A tryptophan on a β-strand gives this site its most distinctive feature: a broad aromatic surface beside a strand arginine, with a loop alanine close by. The target is a papain-like cysteine peptidase from an unclassified *Devosia*, and the binder is a nanobody that meets the site with its three CDR loops and part of its framework. All effects reported here are what a structure prediction model expects, and real binding may differ.

Target sequence: MQRVRAAISLGPNCRGKYHLHRVFADASPSGVFDWQVTPVEAIHCYLRQDFAGLFERADLVVRAGVVWNARYGTSHQHEFPRDLSPGQLDACYPAARARHEHLCRKTRALLGGRGPLLLVFSRPVAGEVVAELRAAVSRYNPRLAFHLVAEPAAGAVGDWTGNAEVWDELLTPFDITLLEGLAAAWRKRRRDRRRAAGRAPMPPHALP
Starting nanobody: EVQLVESGGGLVQAGGSLRLSCVASGISSSLDNAAWYRQPPGNERDWVATILGDITLYADSVKGRFTVSRDNAKNTLYLQMNSLEPEDTATYYCWDFINEIWGQGTLVTVSS

A model of the two together, with the target as the first chain:
């Protein structure tokens, strides 16, 4: 059993945060990657740019009700109302930017500390991709102790909240025991999770 | 397996034009959500242009000179580069946002 201060998603999609919330409940803090789709290269950009400049209005466009960052290839549904029209973007952007910046600050604070952290990557990828991400996190903060794990096998096509057994095995080695209250809440969530297996919270959006 | 192959690079004089191509092949290949990036010698990769369905967006440094387009029948993304400047010298890469793959790049050299 490996103890960590927090477990957060490193992207690239919403599956990671979905399962972290299911397993760890409130012990899994929110981060910028939780509810957006972030290509691997964009994750590297977040780290290289210290989470700055990745949500500029000039880079954002609306396509089929979804806000895209055309520069970095990210897509964003939680920062904006569902089925947004192109004309609504300017009105919604200030609040969405403020939420994105808040989540960036939270993620920066965790990655800028000492850890230990659990970072999850929610898509099967070649080992080199994971190794490069691990190296990028180490370069971002060489004093951070962390584990980076990746989803080892894809779930069923179109079942973006699925694959729970794989995620249970992936997360089983880790324990979040930072505070007495947090530890108690986490143990309760594990019991509730076993009873509610396959019954996920409403997903925030379909993955692209 | 999806693969991207860029072509059309070469040596061109300042003020000249080139048209780059990026051909996608493989299962579920699509350049509907794709972009061009470039890496100048000794520098980091910079964004050039993006196509998202019918929407196009350009970096300020190329706006008005470069045009991104797509031919769905040929699974090909194009970058038409006009009024080339020495600062446009770079290796140009095609990126597929969905499959998250890069091409191998095509070198463009703009001489003064």

Numbering runs sequentially along each chain. The tryptophan is target W68, the arginine R63 and the alanine A70. In the starting model, binder N33 in CDR1 and L52 in CDR2 both lie against W68, while D32 forms a salt bridge with R63. CDR2 also places T50 on A70, I55 on V61 and R63, and L57 on D59, V61 and A70. In CDR3, W95 contacts E41, F97 contacts G73, and E100 reaches P39, V40 and R123. The starting nanobody is the first current lead.

### Trial 1: L52F/G53Y

This variant makes two neighbouring CDR2 substitutions, L52F and G53Y, and ranks far lower than the current lead, which stays unchanged. L52 covers W68 and A70; F52 keeps W68 but exchanges A70 for R63. Y53 also settles on R63, where G53 makes only weak contact. Binder D54 gains a salt bridge with R63, but those from D32 and the hydrogen bond from N33 disappear. Two added rings probably crowd the arginine, although the pair cannot be separated.

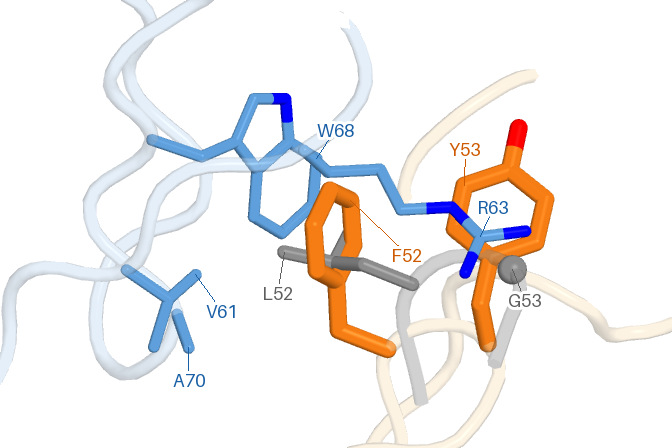
Close-up of L52F/G53Y, with the old side chains in gray, the new ones in orange and target residues V61, R63, W68 and A70 in blue. Only one of the repeated predictions is pictured each time, with dashes for its possible hydrogen bonds; the discussion ignores those that don't recur across predictions.

### Trial 2: T50Y/F97Y

T50Y in CDR2 and F97Y in CDR3 are together predicted to be severely damaging, so neither is carried forward. In the current lead, the T50 side chain hydrogen-bonds to the backbone of A70 and rests on that residue, while F97 lies against G73. The model gives no reliable placement for the variant, so its new contacts cannot be read. A likely problem is the bulk of tyrosine in place of the small T50.

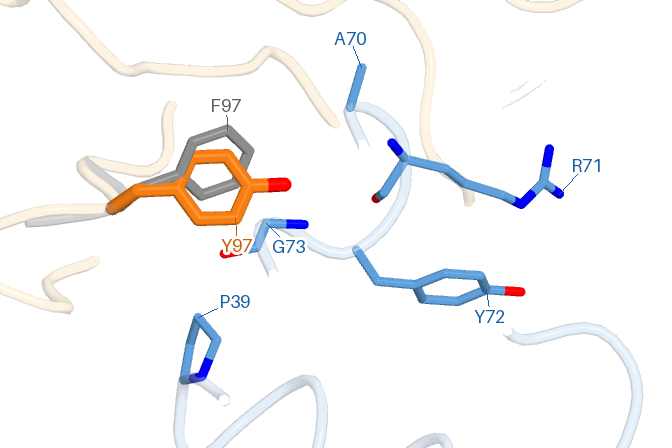
Close-up of F97Y, with the variant laid onto the earlier design's pose, beside target residues P39, A70, R71, Y72 and G73.

### Trial 3: L52T/I55V

With L52T and I55V, both in CDR2, the variant comes out far behind in the prediction, and the current lead stands. T52 loses the leucine's contacts with W68 and A70, keeping only faint ones with V61 and R63. V55 still meets V61 but no longer R63. A new salt bridge between binder E44 and target R48 does not offset this. The smaller side chains, one of them also more polar, plausibly leave the apolar patch poorly covered.

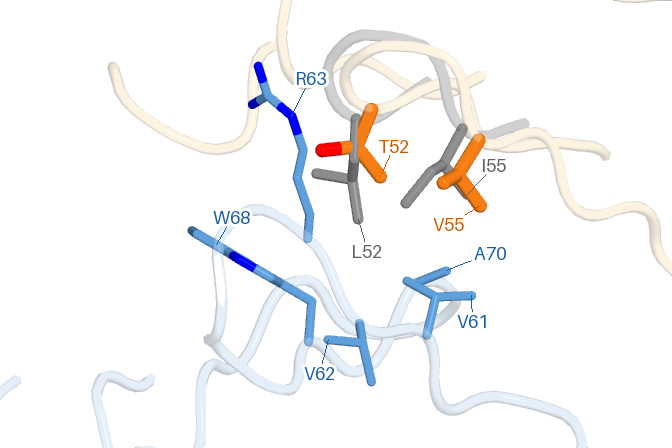
Close-up of L52T/I55V beside target residues V61, V62, R63, W68 and A70.

### Trial 4: N33A/L52T

Here N33A in CDR1 accompanies L52T in CDR2. The variant is inferior by the score, plainly though not drastically, and the lead is retained. A33 still touches W68 but cannot replace the asparagine's hydrogen bond to R63. T52 makes a hydrogen bond to R63 itself and stays on W68, yet gives up A70. Binder W47 also leaves A70, and I55 leaves R63. The likeliest cost is lost apolar cover, since a bond to R63 is still present.

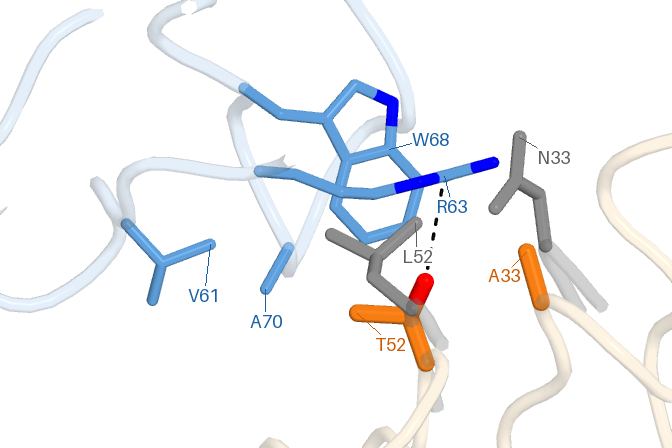
Close-up of N33A/L52T beside target residues V61, R63, W68 and A70.

### Trial 5: F97Y/E100V

Two CDR3 substitutions, F97Y and E100V, are expected to reduce affinity greatly, and the current lead does not change. E100 touches P39, hydrogen-bonds through its side chain to the backbone of V40, and forms a salt bridge with R123. Valine has no charge and cannot make either polar contact, which may explain much of the loss. F97 rests on G73, but the variant has no trustworthy pose, so the effect of Y97 remains unresolved.

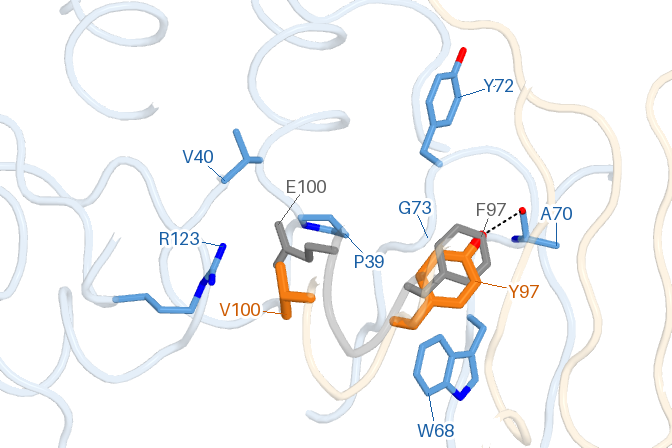
Close-up of F97Y/E100V beside target residues P39, V40, W68, A70, Y72, G73 and R123.

### Trial 6: L57F/W95Y

The variant combining L57F in CDR2 with W95Y in CDR3 ranks lower, and both substitutions are dropped. F57 holds on to V61 and A70 but loses D59. W95 lies firmly against E41, whereas Y95 makes only marginal contact with P39, V40 and E41. The smaller ring at position 95 probably covers less of the target, though the share due to L57F is unknown.

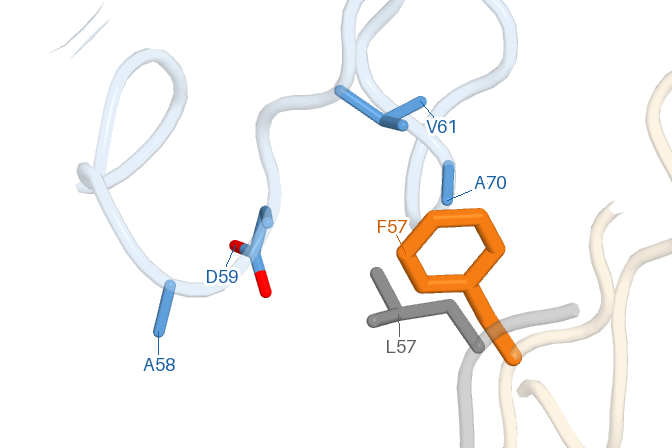
Close-up of L57F beside target residues A58, D59, V61 and A70.

### Trial 7: N33F/E100D

N33F in CDR1 and E100D in CDR3 together come out ahead in the prediction, and this variant becomes the current lead. F33 lies across both R63 and W68, giving up the asparagine's hydrogen bond for apolar contact. D100 keeps the salt bridge with R123 and the bond to the V40 backbone, and it also rests on R123. Elsewhere, E44 bridges R48 and W95 reaches P39, while the salt bridge from D32 to R63 is lost. The gain is consistent with an aromatic ring suiting W68 and a retained acid suiting R123, but the two effects are not isolated.

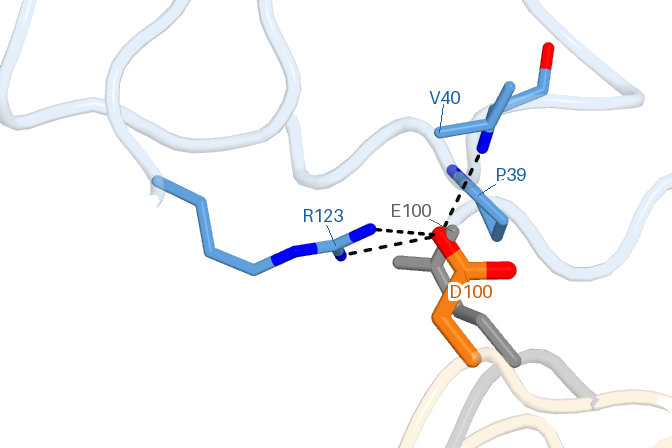
Close-up of E100D beside target residues P39, V40 and R123.

### Trial 8: T50W/D100Y

T50W and D100Y, in CDR2 and CDR3, are predicted to be strongly damaging as a pair; the lead keeps T50 and D100. The first position supplies the side-chain hydrogen bond to the A70 backbone, and the second the salt bridge with R123. Neither new side chain is placed with confidence. Tyrosine lacks the acid's negative charge, a probable reason for trouble at R123, and the bulk of W50 may add to it.

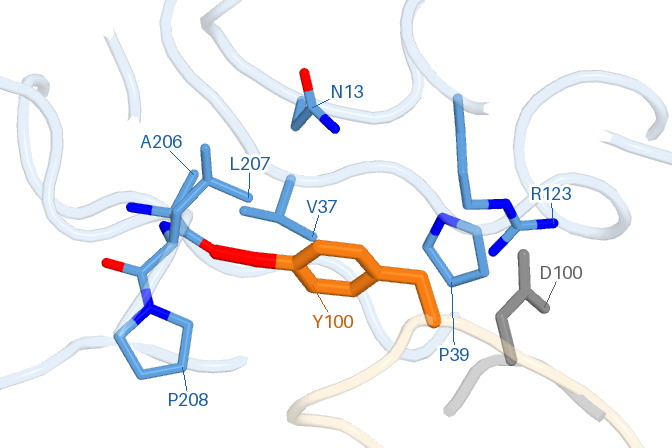
Close-up of D100Y beside target residues N13, V37, P39, R123, A206, L207 and P208.

### Trial 9: F33W/T50Y

This variant pairs F33W in CDR1 with T50Y in CDR2 and ranks far lower, leaving the current lead in place. F33 covers R63 and W68; T50 bonds to the backbone of A70 and rests on it. The variant has no dependable pose from which to read replacements. Both substitutions add bulk, which the site may not accommodate, but the drop cannot be assigned to either one.

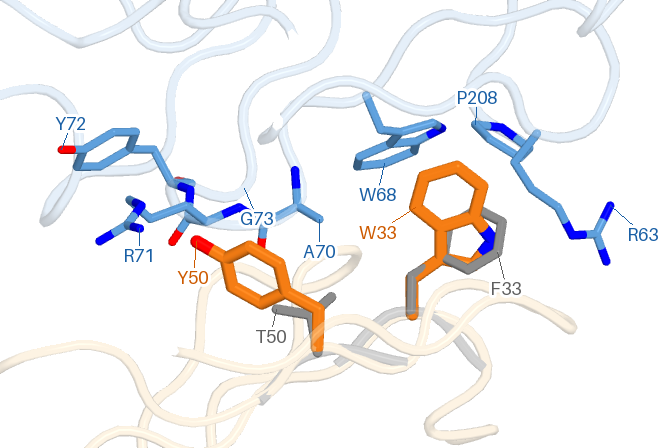
Close-up of F33W/T50Y, with the variant laid onto the earlier design's pose, beside target residues R63, W68, A70, R71, Y72, G73 and P208.

### Trial 10: S28G/L57K

S28G in CDR1 and L57K in CDR2 are predicted to be advantageous together, and both enter the current lead. Position 28 has no steady target contact before or after. K57 stays against V61 and A70, as the leucine does, and its side chain adds a hydrogen bond to the backbone of A58. A long chain with a polar end plausibly serves both roles, although any indirect contribution from G28 is untested.

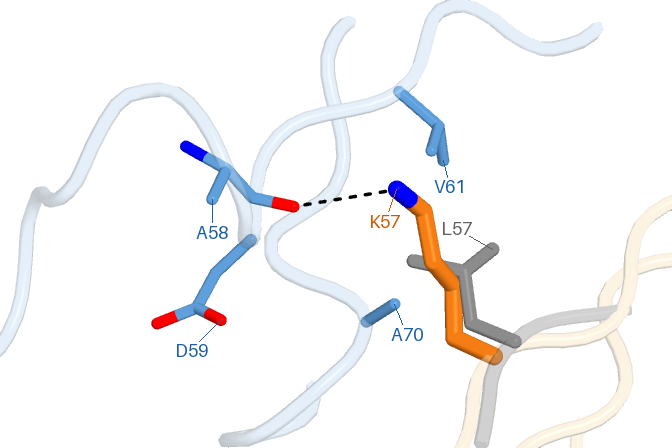
Close-up of L57K beside target residues A58, D59, V61 and A70.

### Trial 11: D32S/D100E

D32S in CDR1 is joined by D100E in CDR3, and the variant is far inferior by the score; the current lead is kept. Neither D32 nor S32 has a steady target contact here. E100 preserves the salt bridge with R123, the bond to the V40 backbone and the contact with P39, but no longer rests on R123. E44 loses its bridge to R48, and W95 loses P39 and Y72. These changes point the right way but do not fully explain so large a drop.

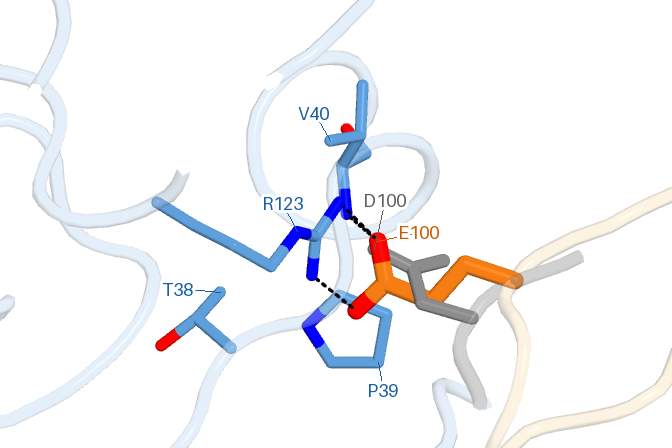
Close-up of D100E beside target residues T38, P39, V40 and R123.

### Trial 12: I55K/D100G

I55K in CDR2 and D100G in CDR3 are expected to reduce affinity sharply, so the lead is unchanged. I55 rests on V61; K55 makes only a weak contact with V62. G100 has no side chain to replace the aspartate's links to P39, V40 and R123, and it makes no steady contact. The binder also shifts on the target, with F33 moving from R63 to G73. Losing the acid is a reasonable suspect, but the shift blurs any assignment.

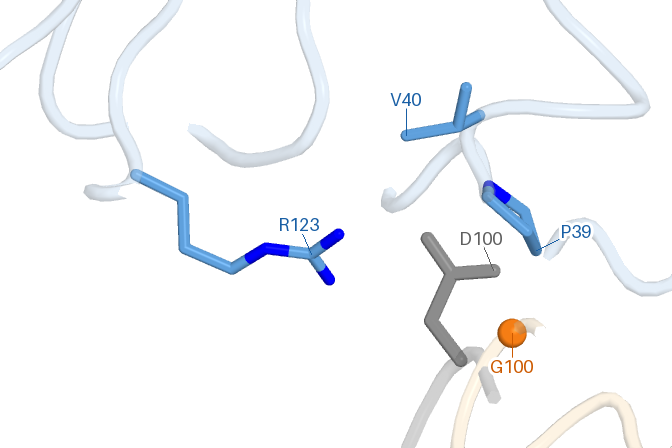
Close-up of D100G beside target residues P39, V40 and R123.

### Trial 13: L52D/I55F

Both substitutions, L52D and I55F, fall in CDR2, and the variant comes out far behind, so the current lead remains. L52 lies on W68 and A70, and I55 on V61. No reliable pose shows what D52 and F55 do instead. A charged aspartate is probably a poor match for the apolar surface that leucine covers; the effect of the larger F55 cannot be separated.

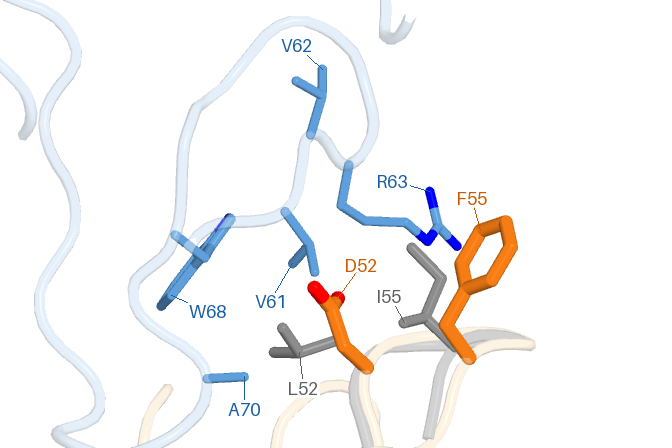
Close-up of L52D/I55F, with the variant laid onto the earlier design's pose, beside target residues V61, V62, R63, W68 and A70.

### Trial 14: S30N/L52I

S30N in CDR1 and L52I in CDR2 are together expected to enhance affinity, and the variant replaces the current lead. Residue 30 lacks a steady target contact in either form. I52 retains the leucine's contacts with W68 and A70 and adds R63. An apolar side chain of similar size plausibly keeps the patch covered, but an indirect effect of N30 cannot be excluded.

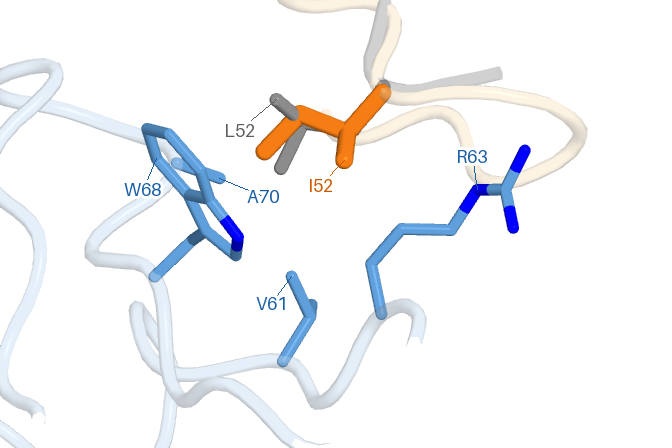
Close-up of L52I beside target residues V61, R63, W68 and A70.

### Trial 15: F33L/I98V

F33L in CDR1 and I98V in CDR3 are predicted to be tolerated: the variant ranks about level, and the lead is not replaced. L33 stays on W68 but leaves R63, while V98 loses the isoleucine's contacts with W68 and P208. In exchange, I52 gains V61, W95 gains E41 and F97 gains A70, though W95 leaves G73. These gains may offset the losses.

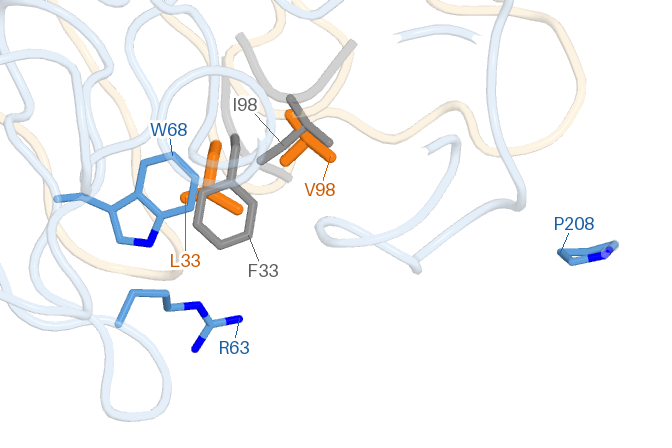
Close-up of F33L/I98V beside target residues R63, W68 and P208.

### Trial 16: F33Y/G53L

This variant carries F33Y in CDR1 and G53L in CDR2; it ranks far lower and the current lead holds. Y33 stays on W68 but trades R63 for P39. L53 lies against P12, V37 and R123, whereas G53 only grazes R63. The whole binder shifts, so these contacts belong to a different arrangement. Added bulk at position 53 may contribute, but the contacts do not single out a cause.

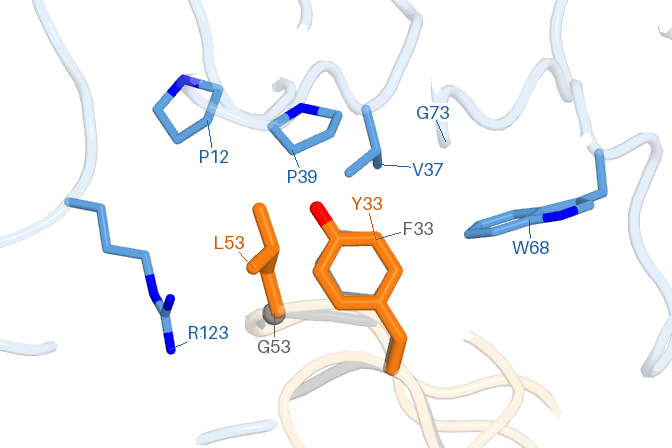
Close-up of F33Y/G53L, with the old binder laid onto the new pose, beside target residues P12, V37, P39, W68, G73 and R123.

### Trial 17: I52W/K57E

I52W and K57E, both in CDR2, are predicted to be severely damaging together, and neither is adopted. I52 covers R63, W68 and A70; K57 lies on V61 and A70 and bonds to the A58 backbone. The variant's pose is too uncertain to show what replaces them. Tryptophan is much larger than isoleucine, and glutamate reverses the lysine's charge, so either could plausibly upset the fit.

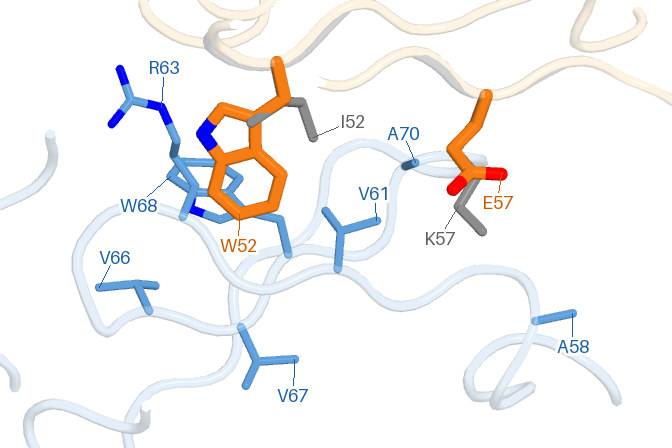
Close-up of I52W/K57E, with the variant laid onto the earlier design's pose, beside target residues A58, V61, R63, V66, V67, W68 and A70.

### The final design

Final nanobody: EVQLVESGGGLVQAGGSLRLSCVASGIGSNLDFAAWYRQPPGNERDWVATIIGDITKYADSVKGRFTVSRDNAKNTLYLQMNSLEPEDTATYYCWDFINDIWGQGTLVTVSS

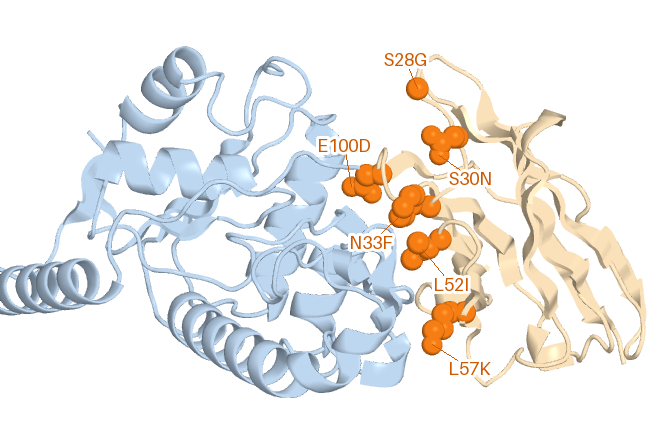
The whole final complex, with the target in pale blue, the binder in pale orange and the side chains that differ from the start as orange spheres.

The lead from trial 14 is the overall best and ranks far higher than the start. It combines N33F/E100D, S28G/L57K and S30N/L52I.

### What this target wants from a binder

The predictions favor an apolar centre over W68 and A70, flanked by a few well-placed polar contacts. At position 33, phenylalanine serves best and leucine appears tolerated; the tryptophan and tyrosine variants fail, but always with a partner substitution. Position 52 favors isoleucine or leucine, with threonine, aspartate and the large aromatics all appearing in losing pairs. Isoleucine at 55 is the safest choice on V61, since valine, lysine and phenylalanine bring no gain there.

Threonine at 50 should stay small and able to bond to the A70 backbone: every variant with a large aromatic there falls far behind. Lysine at 57 is favored for joining apolar contact to a bond with A58. At position 100, an acid facing R123 is the clearest need, with aspartate preferred to glutamate, while valine, tyrosine and glycine all accompany large losses.

In CDR3, W95 and F97 are best left as they are, whereas valine at 98 seems acceptable. Bulk at G53 is best avoided. Because every variant pairs two substitutions, these preferences remain provisional, and the roles of G28 and N30, which lack steady target contacts, stay open.